# Substitutions in a minibinder against a GFA family protein

The target is a GFA family protein from Myxococcota.

Target sequence: MKELLAQLEGGCHCGRVRFRVNVRAFEALDCNCSICAKKGFLHLIVEKADFELLQGELSTYTFGTGVAKHTFCRTCGIHAFYTPRSHPDGVDVNVRCLDGDALARFVVRPFDGQKWEENVGAIQGR

Starting minibinder: GKLLLKFLLLDDDGNRMTMEGFYYYKDPSEKTRKAKIKDMEKEAEEYKKMDGVKKVFSYALFADPKDEGMNFFTMMEKAEKEIEKQMAAQ

Backbone model:
């Protein structure tokens, strides 16, 4: 387990969704797939033990197979975090939702989400 | 203690609707807990009246503060299983 570099808080725009996350690497993915791009979501994927929901009233959007559950603040619509299909034991946190200027601390790397299905076999074949 | 309220809506074709979701509070006051449960029950009744909503399932789970094994993730897992049980009983 990588050492803890920071413990940060974040949430939605209206304040109703609040969370805390343990950051062990300041790296985030910018996925170009349709839903990620439309959300403006910068991906910080962490273990469940590194994420704590403090409060929230959220709605869930699903499509296709329904495996990924895209949660968002029911009041202001911000997608602050969700459980991704690729990491069922983890939490995917939107770095844009971290308080303050936390995004400036991250190295953002592009990720080709259009090749998602091509890479799923390697993940599942572990 | 922790409070999780979970609900799920099915449309006429049996598909899960976007209005499904959950409310989670790490440590609400007793007054807040009771008010939020009442709010969910009222919301569920309103959903039952909406065109295109065939079924509404809900579950409220309150975890004793001393139950260290109950966190948001384990509570969500229990609530999802309970709702699946309710759906199977239909």
């Amino acid at each position: 387990m990588k050492e803890l570099l920071a413990q940060l808080e974040g949430g939605c725009h209206c304040g109703r969704v609040r969370f805390r996350v343990n950051v062990r690497a300041f790296e985030a993915l910018d996925c170009n797939c349709s839903i990620c791009a439309k959300k403006g979501f910068l991906h910080l994927i962490v273990e469940k033990a590194d994420f704590e929901l403090l409060q929230g009233e959220l709605s869930t959007y699903t499509f296709g197979t329904g495996v990924a559950k895209h949660t968002f603040c029911r009041t202001c619509g911000i997608h602050a975090f969700y459980t991704p299909r690729s990491h069922p034991d983890g939490v995917d946190v939107n770095v844009r939702c971290l308080d303050g200027d936390a995004l400036a601390r991250f190295v953002v790397r592009p990720f080709d989400g259009q090749k998602w299905e091509e890479n799923v076999g390697a993940i599942q074949g572990r | 203690g922790k409070l999780l309220l979970k609900f799920l809506l099915l449309d006429d074709d049996g598909n899960r609707m976007t209005m499904e979701g959950f409310y989670y509070y790490k440590d609400p006051s007793e007054k807040t807990r009771k008010a939020k449960i009442k709010d969910m029950e009222k919301e569920a009744e309103e959903y039952k009246k909406m065109d295109g909503v065939k079924k509404v399932f809900s579950y409220a789970l309150f975890a004793d503060p001393k139950d260290e094994g109950m966190n948001f993730f384990t509570m969500m897992e229990k609530a999802e299983k309970e709702i699946e049980k309710q759906m199977a009983a239909q």

All structures and outcomes described here are computational predictions, and none has been measured in a laboratory.

## The second strand and its flanking loops

Candidate 1 makes the substitution G21P in the binder's second strand, where glycine only grazes target L58, S59 and T60. This is expected to help, and the candidate becomes the running best. P21 rests against target R74. Proline also restricts the backbone far more than glycine does, which may hold this stretch in a shape that suits the target.

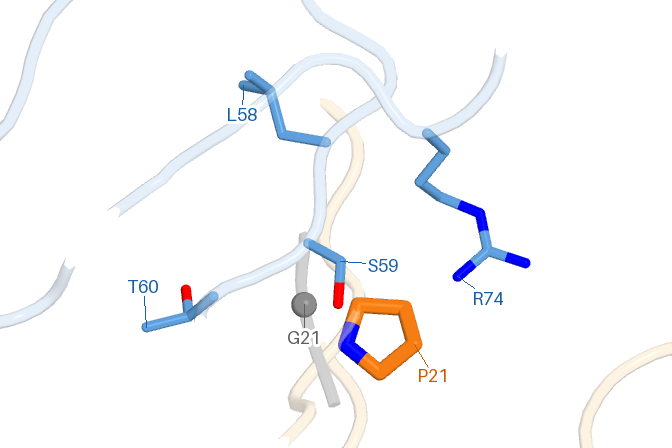
G21P near target L58, S59, T60 and R74, with the old side chain in gray, the new one in orange and target residues in blue. Only one of the repeated predictions is pictured each time, with dashes for its possible hydrogen bonds; the discussion ignores those that don't recur across predictions.

Candidate 2 introduces K26M in the loop after the strand. The lysine lies against target E52 and L54, forming a salt bridge with E52 and a backbone hydrogen bond with L54, although the positive target R20 is close. The change is expected to hurt. Methionine keeps the packing but neither polar interaction, and binder P21 leaves target R74. The lysine's bonds probably outweigh any repulsion from R20.

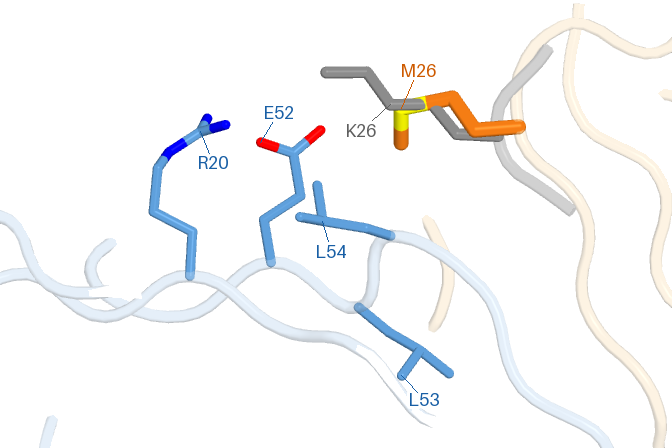
K26M beside target R20, E52, L53 and L54.

Candidate 3 carries T18D in the loop before the strand, where threonine lightly brushes target T60, Y61 and T62. No appreciable difference is expected, and T18 stays. Aspartate is just as loosely engaged, which may explain the tolerance. Elsewhere, binder E20 gains a hydrogen bond from its backbone to target T60, while P21 loses contact with target R74.

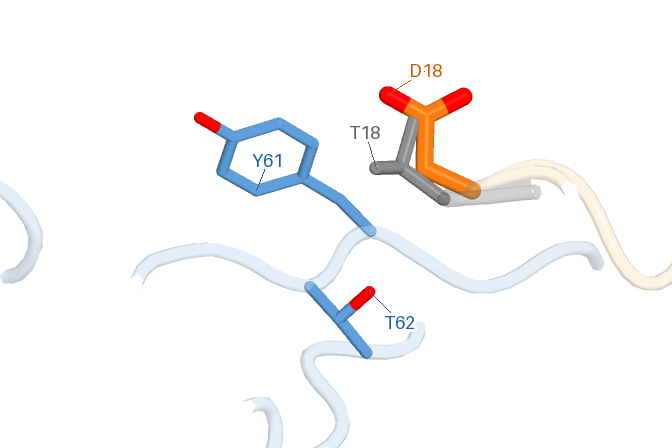
T18D near target Y61 and T62.

In candidate 4, Y25F removes the hydroxyl from a strand tyrosine that lies against target E57 and hydrogen-bonds to it. The substitution is expected to hurt. Phenylalanine touches target Q55 instead, suggesting that the hydroxyl is what ties this ring to the acidic E57.

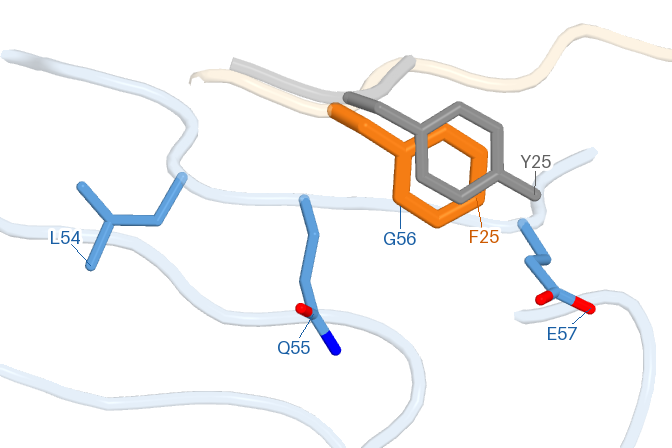
Y25F alongside target L54, Q55, G56 and E57.

## The helices

Candidate 5 places E43P in the binder's first helix, replacing a glutamate that forms a salt bridge with target R74. Proline here is expected to hurt. It has no lasting contact with the target, and binder Y24 comes away from target L54. The lost charge pair is a likely cause, though proline may also distort the helix.

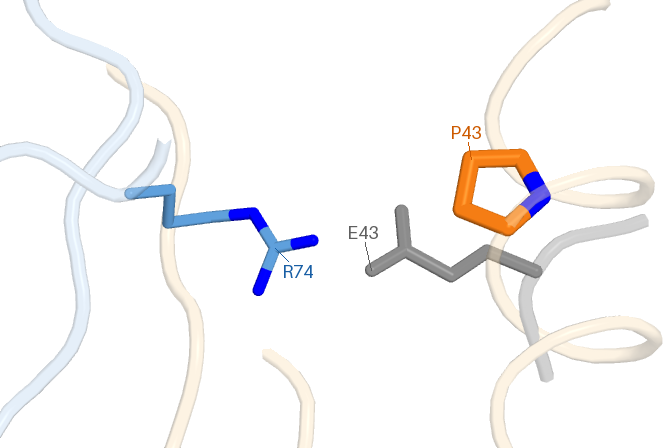
E43P near target R74.

Candidate 6 has F72L in the second helix, where phenylalanine sits against target L53 and F81. This change is expected to hurt. Leucine reaches L53 but not F81, so this hydrophobic patch seems to suit a larger, aromatic side chain. Binder E20 adds a backbone hydrogen bond to target T60, and P21 parts from target R74.

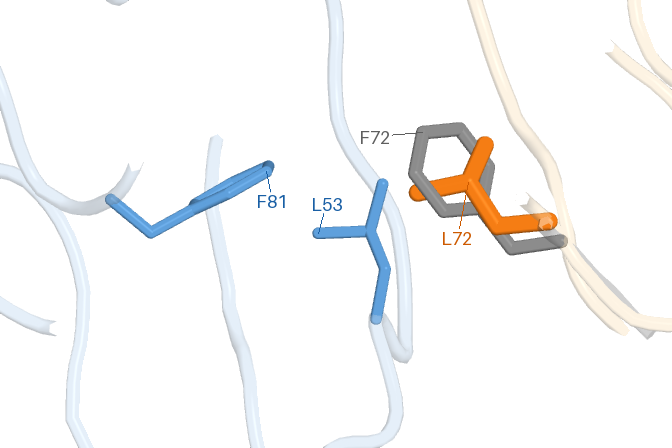
F72L beside target L53 and F81.

## Strand positions 20 and 21

Candidate 7 combines E20S+P21Q. The backbone of binder E20 hydrogen-bonds to target S59 and T60, while P21 touches target R74. Together the substitutions are expected to hurt. S20 retains only the T60 bond, and Q21 packs and hydrogen-bonds with S59. Binder Y47 loses its hydrogen bond to target R74, and binder R16 moves away from the like-charged target K69. Losing proline's rigidity may matter, but the effects of the substitutions cannot be separated.

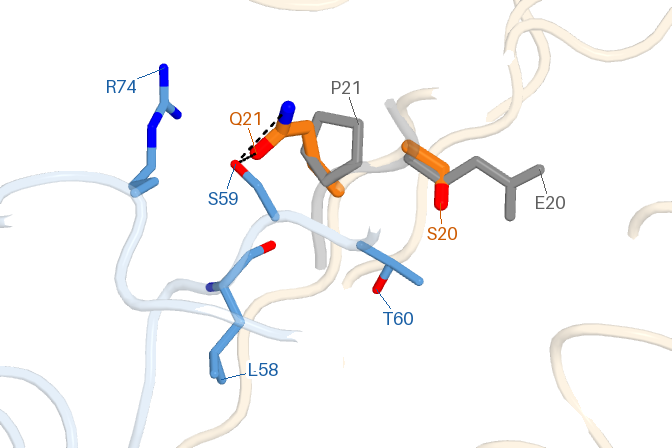
E20S+P21Q near target L58, S59, T60 and R74.

Candidate 8, P21I+F73I, replaces the proline next to target R74 and a second-helix phenylalanine nestled against target K48, F51 and V91. The pair is expected to hurt badly. The binder can no longer be placed reliably on the target, so new contacts are unknown. A looser strand, the missing aromatic ring or both could be responsible.

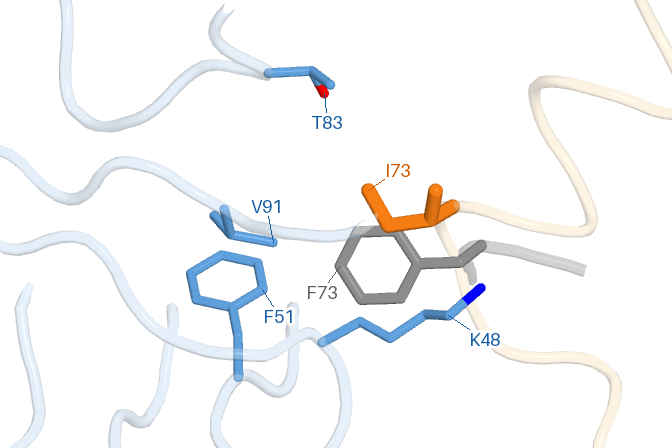
F73I near target K48, F51, T83 and V91.

Candidate 9 reverses charges with E20R+K26E. Binder E20 bonds through its backbone to target S59 and T60, and K26 engages target E52 and L54 near R20. This combination is expected to hurt severely, and no dependable binding arrangement emerges. Glutamate at position 26 would plausibly repel target E52, although the new arginine may also contribute.

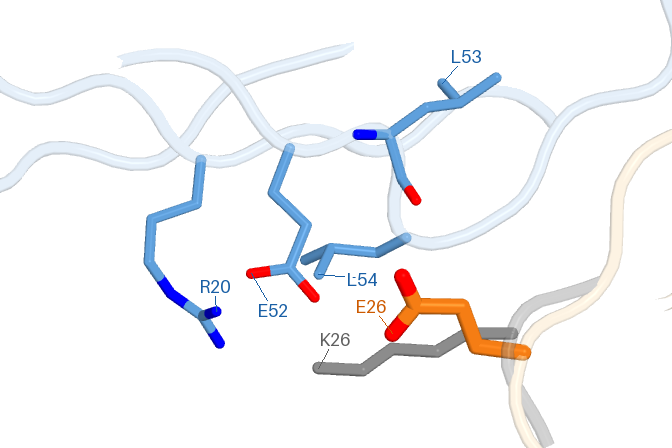
K26E beside target R20, E52, L53 and L54.

Candidate 10 makes P21E alone, at the proline that contacts target R74. The substitution is expected to hurt. Glutamate does form a salt bridge with R74, and it packs and hydrogen-bonds with target S59, but binder Y47 loses its bond to R74. The added polar contacts apparently do not make up for replacing proline, consistent with backbone shape mattering most here.

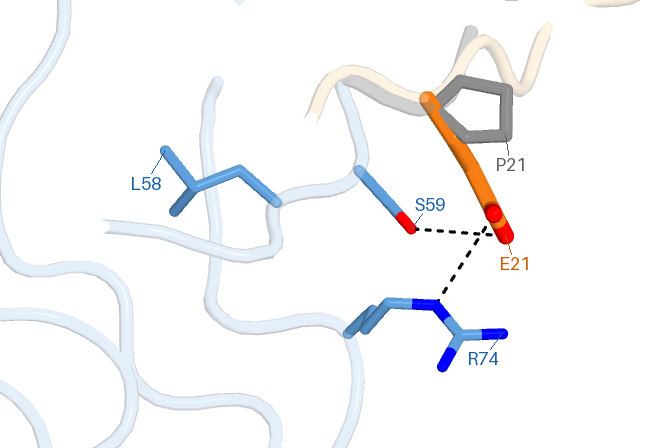
P21E near target L58, S59 and R74.

## The ends of the strand

Candidate 11 introduces Y25V at the tyrosine that packs and hydrogen-bonds with target E57. Valine is expected to hurt. It touches only target Q55, and binder Y23 loses its packing and hydrogen bond with target R74. Neither valine nor phenylalanine has a side chain that can donate a hydrogen bond to E57, a likely shared weakness.

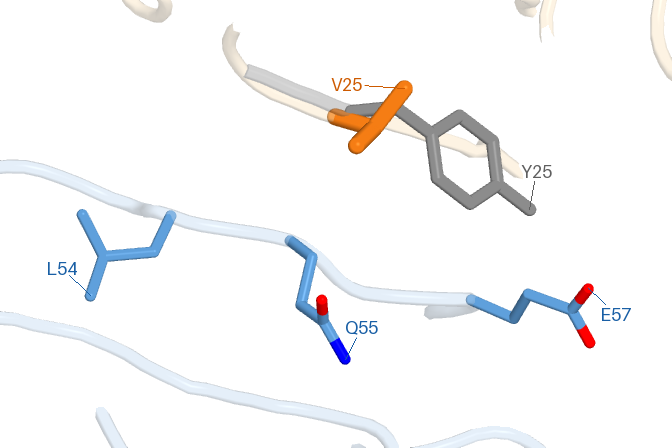
Y25V alongside target L54, Q55 and E57.

In candidate 12, T18H replaces the loop threonine that skims target T60, Y61 and T62. The expected effect is neutral, so the running best keeps T18. Histidine leans on Y61 and has a backbone hydrogen bond with T62. These closer contacts do not explain the unchanged outcome.

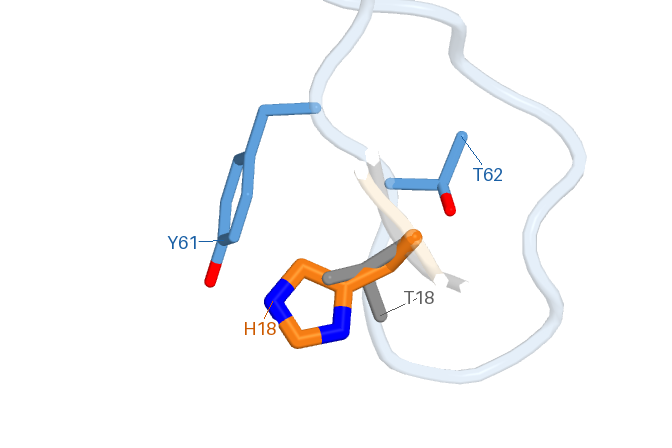
T18H near target Y61 and T62.

Candidate 13 carries K26V, replacing the lysine that pairs with the charge of target E52 and the backbone of L54. It is expected to hurt. Valine retains only packing against L54, while binder P21 and Y24 lose touch with target R74 and L54, respectively. As with methionine, the likely cost is the missing salt bridge and backbone bond.

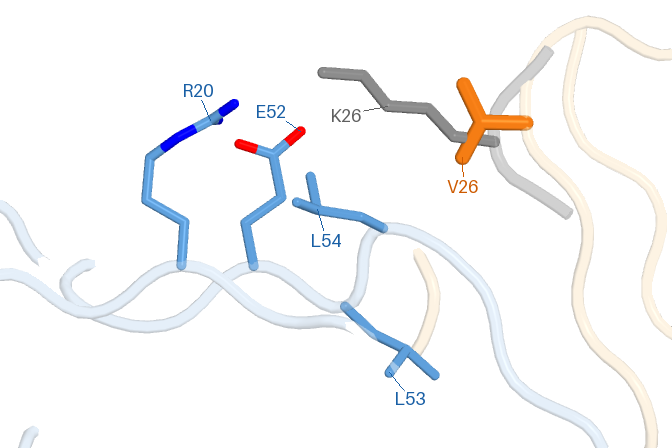
K26V beside target R20, E52, L53 and L54.

## Strand positions 19 and 23 and helix position 72

Candidate 14 joins Y23L+F72Y. Binder Y23 lies against target E57 and R74 and hydrogen-bonds to R74, while binder F72 covers target L53 and F81. The pair is expected to help, and both substitutions enter the running best. L23 still touches E57 and R74, without the hydrogen bond, and Y72 preserves the aromatic packing on L53 and F81. Binder P21 and Y47 disengage from target R74, as does Y24 from target L54. The contacts do not account for the gain, and neither substitution can be credited alone.

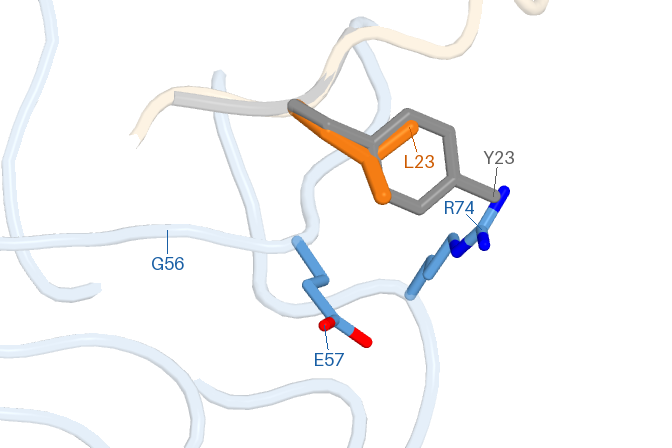
Y23L near target G56, E57 and R74.

Candidate 15 makes M19G early in the strand, where methionine has only glancing contact with target S59 and T60. Removing the side chain is expected to help, and G19 is carried forward. Its backbone hydrogen-bonds to S59 and to the backbone of T60. Binder T18 trades its backbone bond with target T62 for side-chain bonds to the backbones of T60 and T62, and binder E20 gains a backbone bond to T60. Glycine's small size and flexibility probably let this segment settle against the target strand.

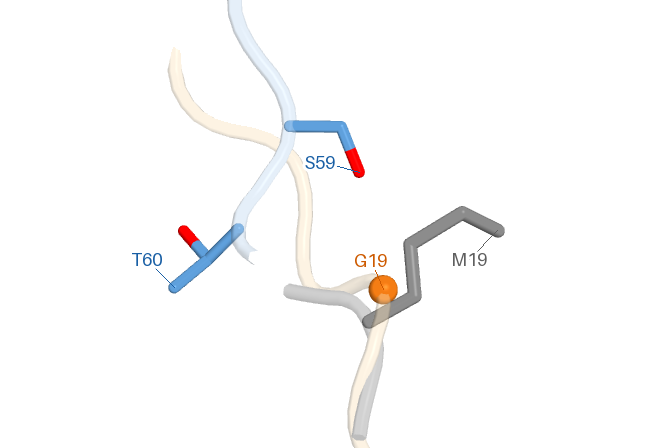
M19G beside target S59 and T60.

Candidate 16, G19Q+L23Q, replaces the glycine bonded to target S59 and T60 and the leucine that now touches only target E57. These substitutions are expected to hurt greatly and are not kept. Q23 still contacts E57, but Q19 gives up the backbone bonds and lies against the target's own F72. Binder T18 and E20 lose their newly gained bonds. T18 instead touches target Y61 and pairs with the T62 backbone, and P21 returns to target R74. Disrupted bonding around position 19 is a plausible cause, though L23Q may share the blame.

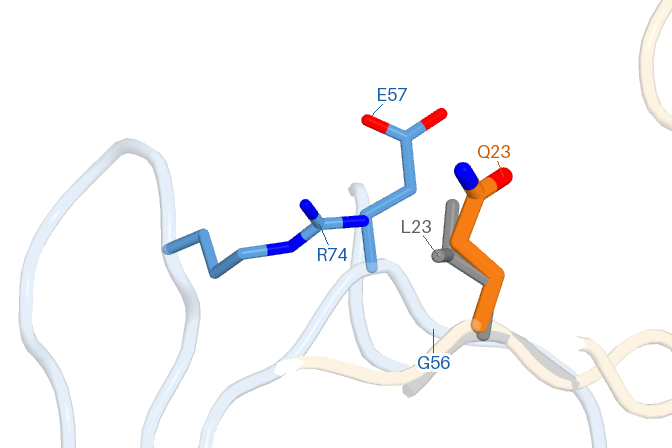
L23Q near target G56, E57 and R74.

## The whole interface

The best design overall is candidate 15, which carries M19G+G21P+Y23L+F72Y. Relative to the starting design, these substitutions together are expected to help greatly, and the interface is predicted with confidence.

Final sequence: GKLLLKFLLLDDDGNRMTGEPFLYYKDPSEKTRKAKIKDMEKEAEEYKKMDGVKKVFSYALFADPKDEGMNYFTMMEKAEKEIEKQMAAQ

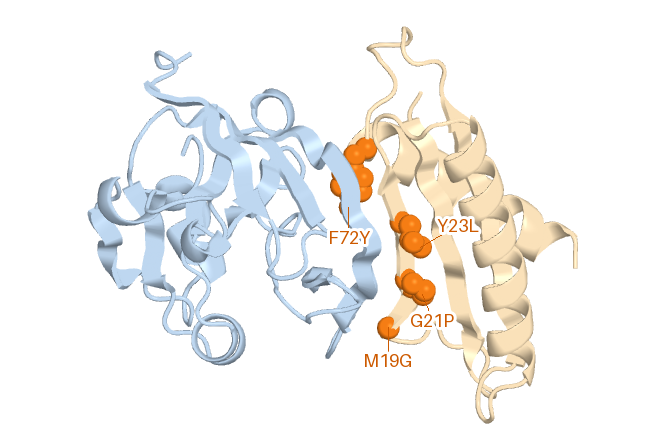
The final complex, with the target in pale blue, the binder in pale orange and side chains that differ from the start as orange spheres.

The predictions favor a binder that pairs its backbone with the target strand from L54 to T60, using binder positions 19, 20, 22, 24 and 26. Backbone shape appears important, with glycine preferred at 19 and proline at 21. Position 25 favors a tyrosine that can hydrogen-bond to target E57, and position 26 a lysine facing target E52. Leucine is accommodated at 23, at least alongside Y72. Position 18 tolerates aspartate or histidine, although both are tested only with M19 present.

Around the strand, the predictions favor glutamate at binder position 43 opposite target R74 and an aromatic ring at 72 over target L53 and F81. The modelled interface also includes binder F73 against target K48, F51 and V91, F22 against target L58 and T71, Y24 against target L53 and L54, and a salt bridge from K36 to target E57, though none of these binder residues is varied alone. The changes to avoid are replacing P21, removing the hydroxyl at 25 or the positive charge at 26, putting proline at 43 and shrinking 72 to leucine. The largest predicted losses come from the pairs P21I+F73I, E20R+K26E and G19Q+L23Q.